# Mutations in an antibody Fv directed at a Tlp homolog

The target was a Tlp homolog from Oceanirhabdus, and the sequence used may represent one domain of the protein. Its binding site lay on helices bearing both charged and hydrophobic side chains. All structures and binding effects described here were computed estimates and would need experimental confirmation.

Target sequence: MKSTKDHRTNNVDTIEYKVEKTLENFHETEEMIKKTNDEEMKSALEAKNDRRIETLNNVKKEIIEEAMAQQNEYK

Starting Fv: VH: EVQLQQSGAELVKPGASVKLSCKASGYTFLLSYMHWVKQRPGRGLEWIGRILPLSGTTKYNEKFKSKATLTVDKPSSTAYMQLSSLTSEDSAVYYCARNGGSAKEAFAYWGQGTTLTVSS VL: QAVVTQESALTTSPGETVTLTCRSSTGAVTEANYANWVQEKPDHLFTGLIGGTSIRFPGVPARFSGSLIGNKAALTITGAQTEDEAIYFCALRYRSVWVFGGGTKLTVL

Numbering runs sequentially along each chain. Antibody residues are marked heavy or light, and all others belong to the target.

In the starting model, heavy-chain loops covered a hydrophobic stretch including Leu23, Phe26 and Leu56. Heavy Arg50, light Arg93 and light Arg95 formed salt bridges with Glu16, Glu20 and Asp13, respectively. Each design was made from the current lead and compared with it.

## Heavy Leu54Val

The heavy Leu54Val variant's predicted engagement with the target remained steady. In CDR-H2, the leucine had rested against Leu56 and Asn57. Valine is also hydrophobic but shorter, and because the variant could not be placed reliably, its contacts were unknown. The starting design remained the current lead.

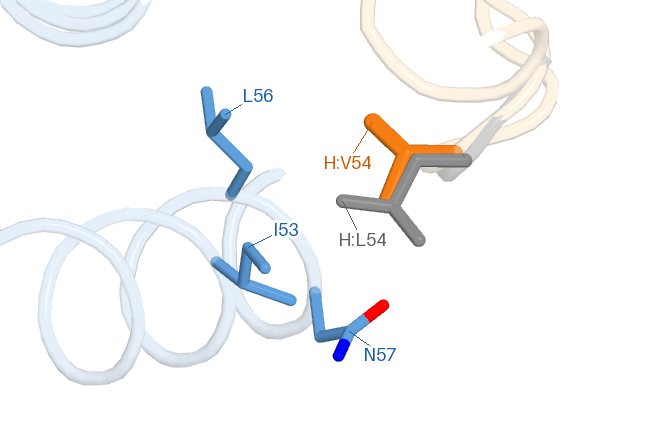
Heavy Leu54Val near Ile53, Leu56 and Asn57, with the old side chain in gray, the new one in orange and target residues in blue. Each close-up shows one of several predicted models, with close polar atoms joined by dashes; some don't hold up in repeat predictions, and the text doesn't count them.

## Heavy Ala103Met

Heavy Ala103Met was evaluated for its effect on binding, and the prediction was unfavorable. The CDR-H3 alanine had lain against Glu20. A flexible methionine with no strongly polar group may have suited that acidic surface poorly, although no dependable model showed this. The mutation was dropped.

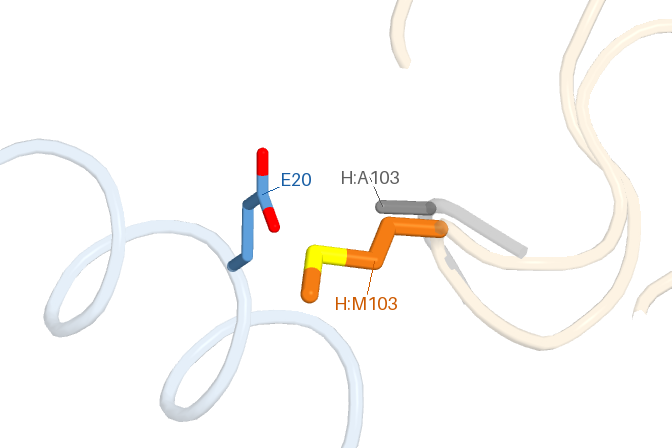
Heavy Ala103Met beside Glu20, with the variant overlaid on the earlier pose.

## Heavy Thr28Ser

With heavy Thr28Ser, predicted binding stayed about where it was. This CDR-H1 threonine had only grazed His27, and serine made no persistent contact. The lost methyl group apparently contributed little at the rim of the interface, and threonine was retained.

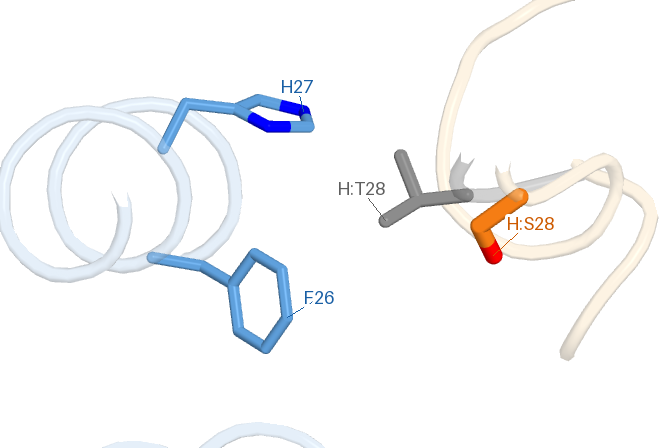
Heavy Thr28Ser near Phe26 and His27.

## Heavy Leu31Phe/Thr57Ser

The heavy Leu31Phe/Thr57Ser variant's engagement was predicted to fade. Heavy Leu31 had contacted Phe26 and hydrogen-bonded to His27 through its backbone, while heavy Thr57 had met Lys60 and Ile63. The rigid ring might have crowded the former site, or serine might have left the latter underfilled. The variant's placement was uncertain and the effects were inseparable, so neither mutation was kept.

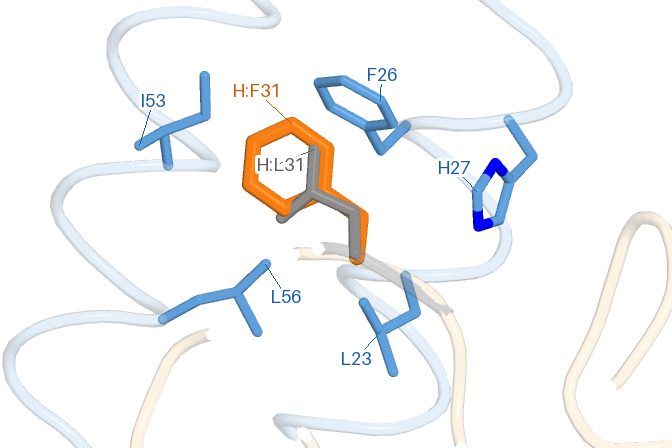
Heavy Leu31Phe, overlaid on the earlier pose, with Leu23, Phe26, His27, Ile53 and Leu56.

## Heavy Tyr33Gly/light Arg93Gln

For heavy Tyr33Gly/light Arg93Gln, the computed effect on binding was unfavorable. The tyrosine had lain across Glu20 and Leu23, and the CDR-L3 arginine had paired with Glu20. The design thus removed both a ring and a positive charge around the same glutamate, and either loss could have mattered. It yielded no reliable complex and was set aside.

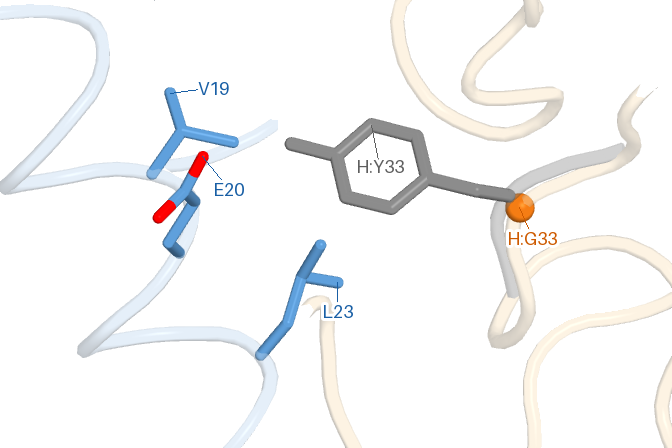
Heavy Tyr33Gly, overlaid on the earlier pose, with Val19, Glu20 and Leu23.

## Heavy Ser32Tyr

With heavy Ser32Tyr, modelled binding improved. Serine had scarcely reached His27, whereas tyrosine both lay against it and formed a hydrogen bond with it. A large ring with a polar tip is a natural partner for histidine, and this pairing apparently outweighed the loss of contact between heavy Thr57 and Lys60. The design became the current lead.

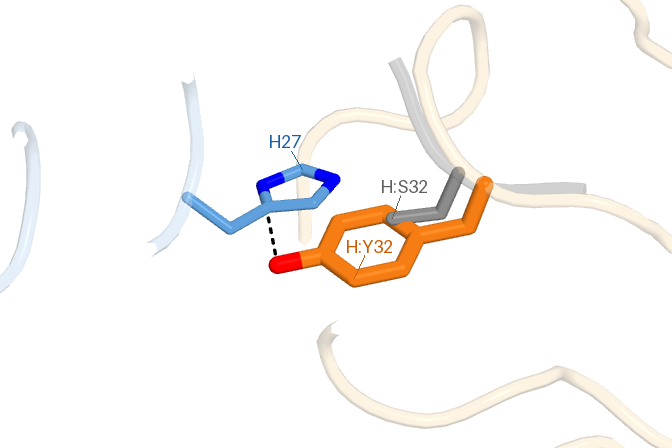
Heavy Ser32Tyr beside His27.

## Heavy Ala103Tyr/light Ser96Leu

The heavy Ala103Tyr/light Ser96Leu variant's predicted engagement intensified greatly. Heavy Tyr103 extended the alanine's contact with Glu20 to include Glu24. Light Ser96, initially hydrogen-bonded to Glu16, had no lasting contact in the current lead, but leucine settled against Asp13, Glu16 and Tyr17. Heavy Arg50 gained a salt bridge and close contact with Glu20, and heavy Thr57 reached Val59. Meanwhile, heavy Tyr32 lost its hydrogen bond and heavy Leu31 lost a contact with Ile53.

Both new side chains plausibly covered more of the helix, including the carbon stems of its acidic residues. Tyrosine, unlike the earlier methionine, offered a flat ring and a hydroxyl, but neither mutation could be credited alone. Both were carried forward.

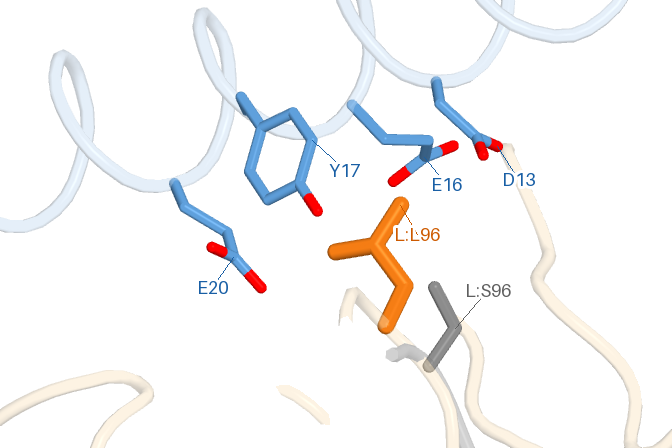
Light Ser96Leu with Asp13, Glu16, Tyr17 and Glu20.

## Heavy Leu52His/Lys59Arg

Heavy Leu52His/Lys59Arg was predicted to be strongly unfavorable for binding. Heavy Leu52 had met Leu23, and heavy Lys59 had formed a salt bridge with Asp13. Arginine preserved the charge, whereas histidine introduced a polar ring at a hydrophobic contact, making it the likelier cause. The new contacts could not be established, and the pair was discarded.

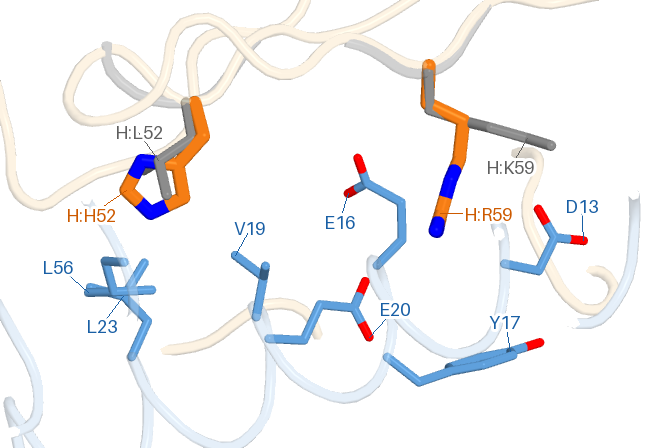
Heavy Leu52His/Lys59Arg, overlaid on the earlier pose, with Asp13, Glu16, Tyr17, Val19, Glu20, Leu23 and Leu56.

## Heavy Arg50Ser/light Leu96Ser

With heavy Arg50Ser/light Leu96Ser, predicted binding became much worse. The arginine had bridged Glu16 and Glu20, and the leucine had covered Asp13, Glu16 and Tyr17. Small, neutral serines could presumably replace neither the charge nor the bulk. No trustworthy arrangement emerged, and the current lead was unchanged.

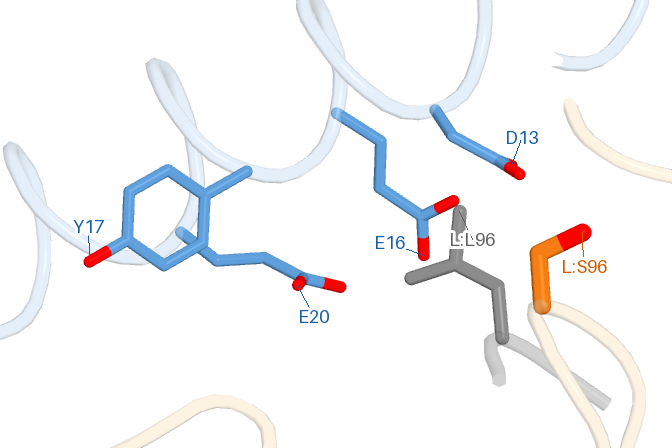
Light Leu96Ser with Asp13, Glu16, Tyr17 and Glu20.

## Heavy Lys59Arg

The heavy Lys59Arg variant's engagement was predicted to hold steady. Arginine kept the salt bridge to Asp13 and added another to Glu16. Heavy Leu31 also regained Ile53, and heavy Ser102 hydrogen-bonded to Glu24, yet these additions brought no clear benefit and lysine was retained. The tolerance of arginine pointed to heavy Leu52His as the main liability in the earlier pair.

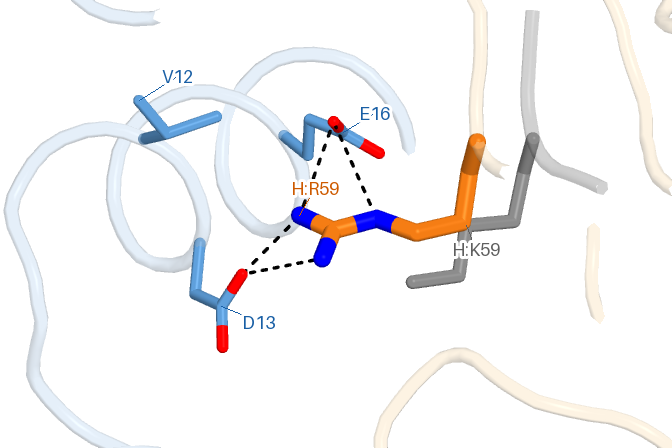
Heavy Lys59Arg near Val12, Asp13 and Glu16.

## Heavy Tyr33Thr

The computed verdict on heavy Tyr33Thr was strongly unfavorable. Threonine retained a hydroxyl but was probably too short to span Glu20 and Leu23 as the ring had done. Although its position could not be modelled with confidence, the result agreed with the earlier glycine-containing design and suggested a need for bulk here. Tyrosine stayed.

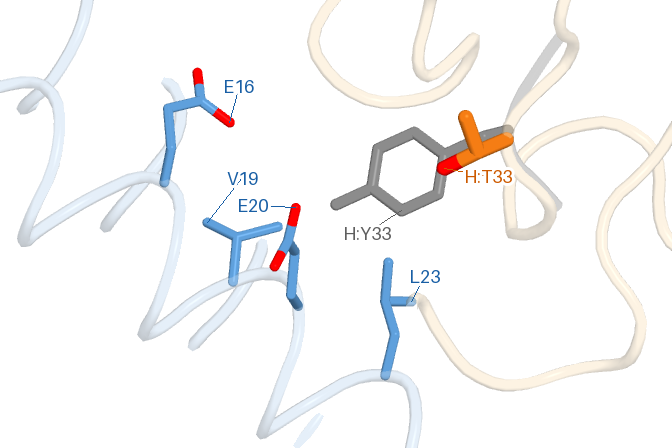
Heavy Tyr33Thr, overlaid on the earlier pose, with Glu16, Val19, Glu20 and Leu23.

## Heavy Arg50Ser

With heavy Arg50Ser alone, modelled binding fell sharply. The salt bridges from this position to Glu16 and Glu20 disappeared, and serine found no stable partner. Heavy Lys59 picked up Glu20, evidently without compensating, while heavy Leu54 lost Asn57 and heavy Thr57 lost Val59 and Lys60. The arginine therefore appeared to anchor CDR-H2, and it was retained. Its removal could by itself account for the earlier double-serine result, leaving the contribution of light Leu96 unresolved.

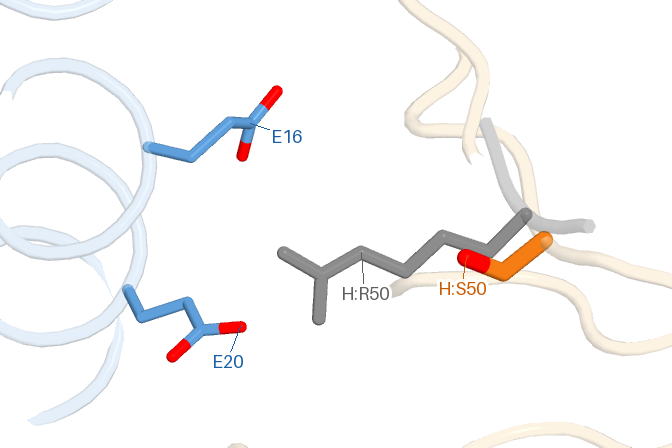
Heavy Arg50Ser with Glu16 and Glu20.

## Heavy Leu31Ser

The heavy Leu31Ser variant's predicted engagement changed little. Serine gave up the leucine's contacts with Leu23 and Phe26, and heavy Leu54 lost Asn57, but the backbone hydrogen bond to His27 survived. That bond needs no particular side chain, which may explain the tolerance. The mutation was not adopted.

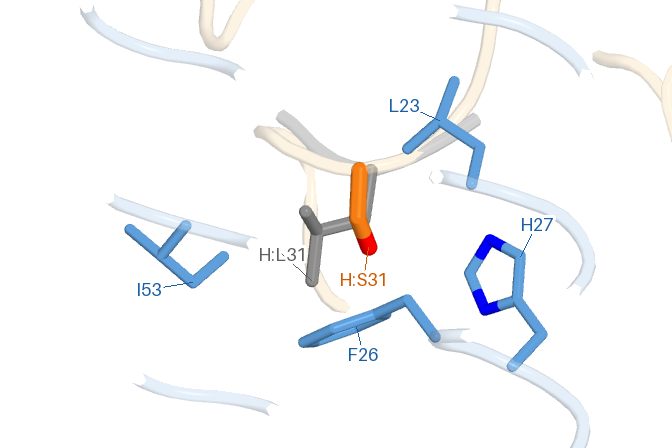
Heavy Leu31Ser with Leu23, Phe26, His27 and Ile53.

## Heavy Tyr32Lys/Ser102Asn

Heavy Tyr32Lys/Ser102Asn was assessed as highly unfavorable for predicted binding. Heavy Tyr32 had rested against His27, and heavy Ser102 against Glu24. Lysine exchanged the ring for a flexible, charged chain, while asparagine needed more room than serine. Either could have disturbed the fit, but no reliable model was available to distinguish them, and both were dropped.

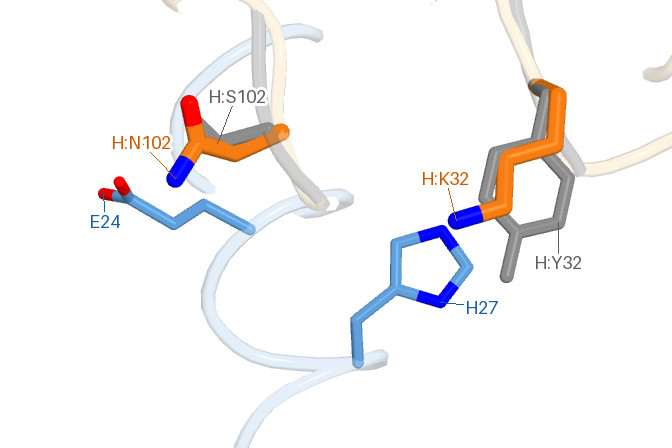
Heavy Tyr32Lys/Ser102Asn, overlaid on the earlier pose, with Glu24 and His27.

## Heavy Ser55Leu

With heavy Ser55Leu, computed binding got better. The CDR-H2 serine had only brushed Leu56, Val59 and Lys60, whereas leucine fitted against Val19 and Lys60, probably burying the valine and the lysine's carbon chain. At Glu24, heavy Ser102 gained a hydrogen bond and heavy Lys104 a salt bridge. Heavy Leu54 lost Asn57 and heavy Thr57 lost Val59 and Lys60, so the benefit may have reflected a broader resettling of the loops. This design became the current lead.

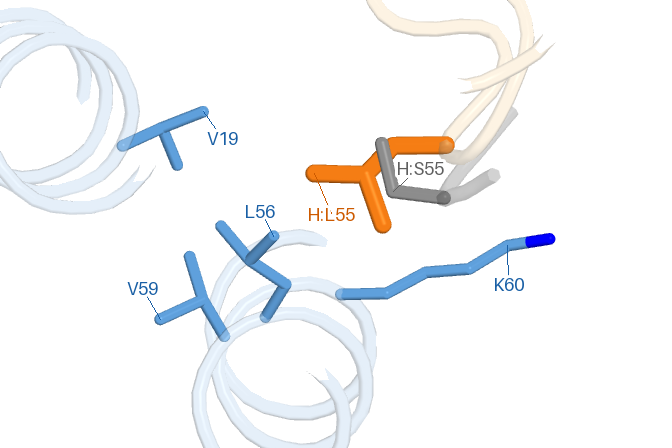
Heavy Ser55Leu with Val19, Leu56, Val59 and Lys60.

## Heavy Tyr32Leu

The heavy Tyr32Leu variant's engagement was expected to weaken. Leucine still touched His27 but could not form the hydrogen bond that tyrosine had regained in the current lead, and heavy Ser102 lost its close contact with Glu24. Together with the original serine, this suggested that neither bulk nor a hydroxyl alone matched tyrosine, which was kept.

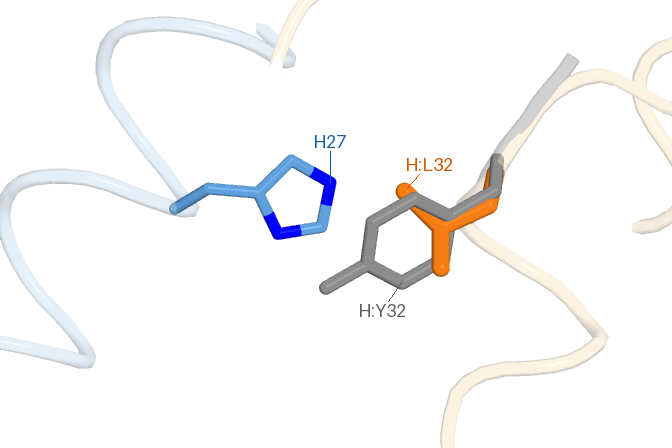
Heavy Tyr32Leu beside His27.

## Light Phe57Leu

The predicted effect of light Phe57Leu on binding was neutral. Neither side chain at this CDR-L2 position made sustained contact with the target. Light Arg95 recovered its salt bridge to Asp13, but with no evident gain, and the current lead stood.

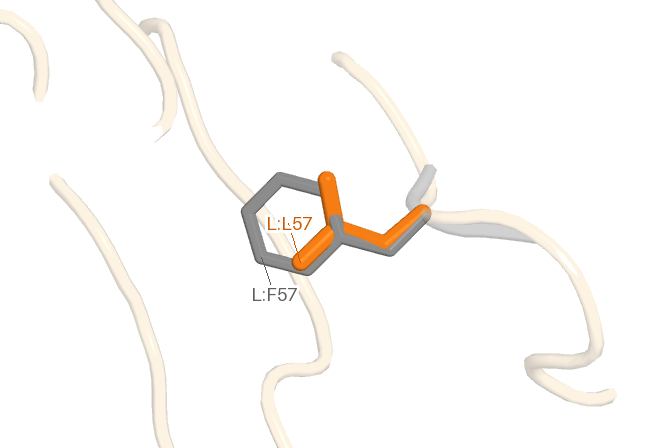
Light Phe57Leu, with no target residue close enough to be drawn.

## The final design and the preferences of the target

The best design combined heavy Ser32Tyr/Ser55Leu/Ala103Tyr with light Ser96Leu. It was predicted to bind far better than the starting Fv, and its interface was modelled with confidence.

Final Fv: VH: EVQLQQSGAELVKPGASVKLSCKASGYTFLLYYMHWVKQRPGRGLEWIGRILPLLGTTKYNEKFKSKATLTVDKPSSTAYMQLSSLTSEDSAVYYCARNGGSYKEAFAYWGQGTTLTVSS VL: QAVVTQESALTTSPGETVTLTCRSSTGAVTEANYANWVQEKPDHLFTGLIGGTSIRFPGVPARFSGSLIGNKAALTITGAQTEDEAIYFCALRYRLVWVFGGGTKLTVL

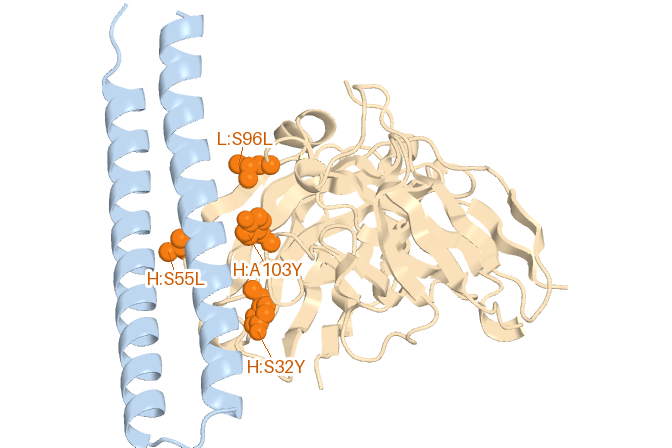
The final complex, with the target in pale blue, the binder in pale orange and side chains differing from the start as orange spheres.

The predictions favored positive charge facing the target's acidic residues, above all heavy Arg50 at Glu16 and Glu20. Light Arg93 and heavy Lys104 supplied further salt bridges, and either lysine or arginine served at heavy 59. They also favored tyrosine at heavy 33, across Glu20 and Leu23, and at heavy 32, against His27. Leucines suited heavy 55, beside Val19, and probably heavy 52, beside Leu23. Heavy Tyr103 and light Leu96 were favored as a pair covering the helix from Asp13 to Glu24.

Heavy 28, 31 and 54 and light 57 tolerated the smaller residues tested singly. Heavy Lys74 lay near the like-charged Lys60, a possible repulsion that went untested. The predictions argued against shrinking heavy Arg50 or Tyr33, replacing heavy Tyr32 with leucine, placing methionine at heavy 103 and, less directly, introducing a polar ring at heavy 52.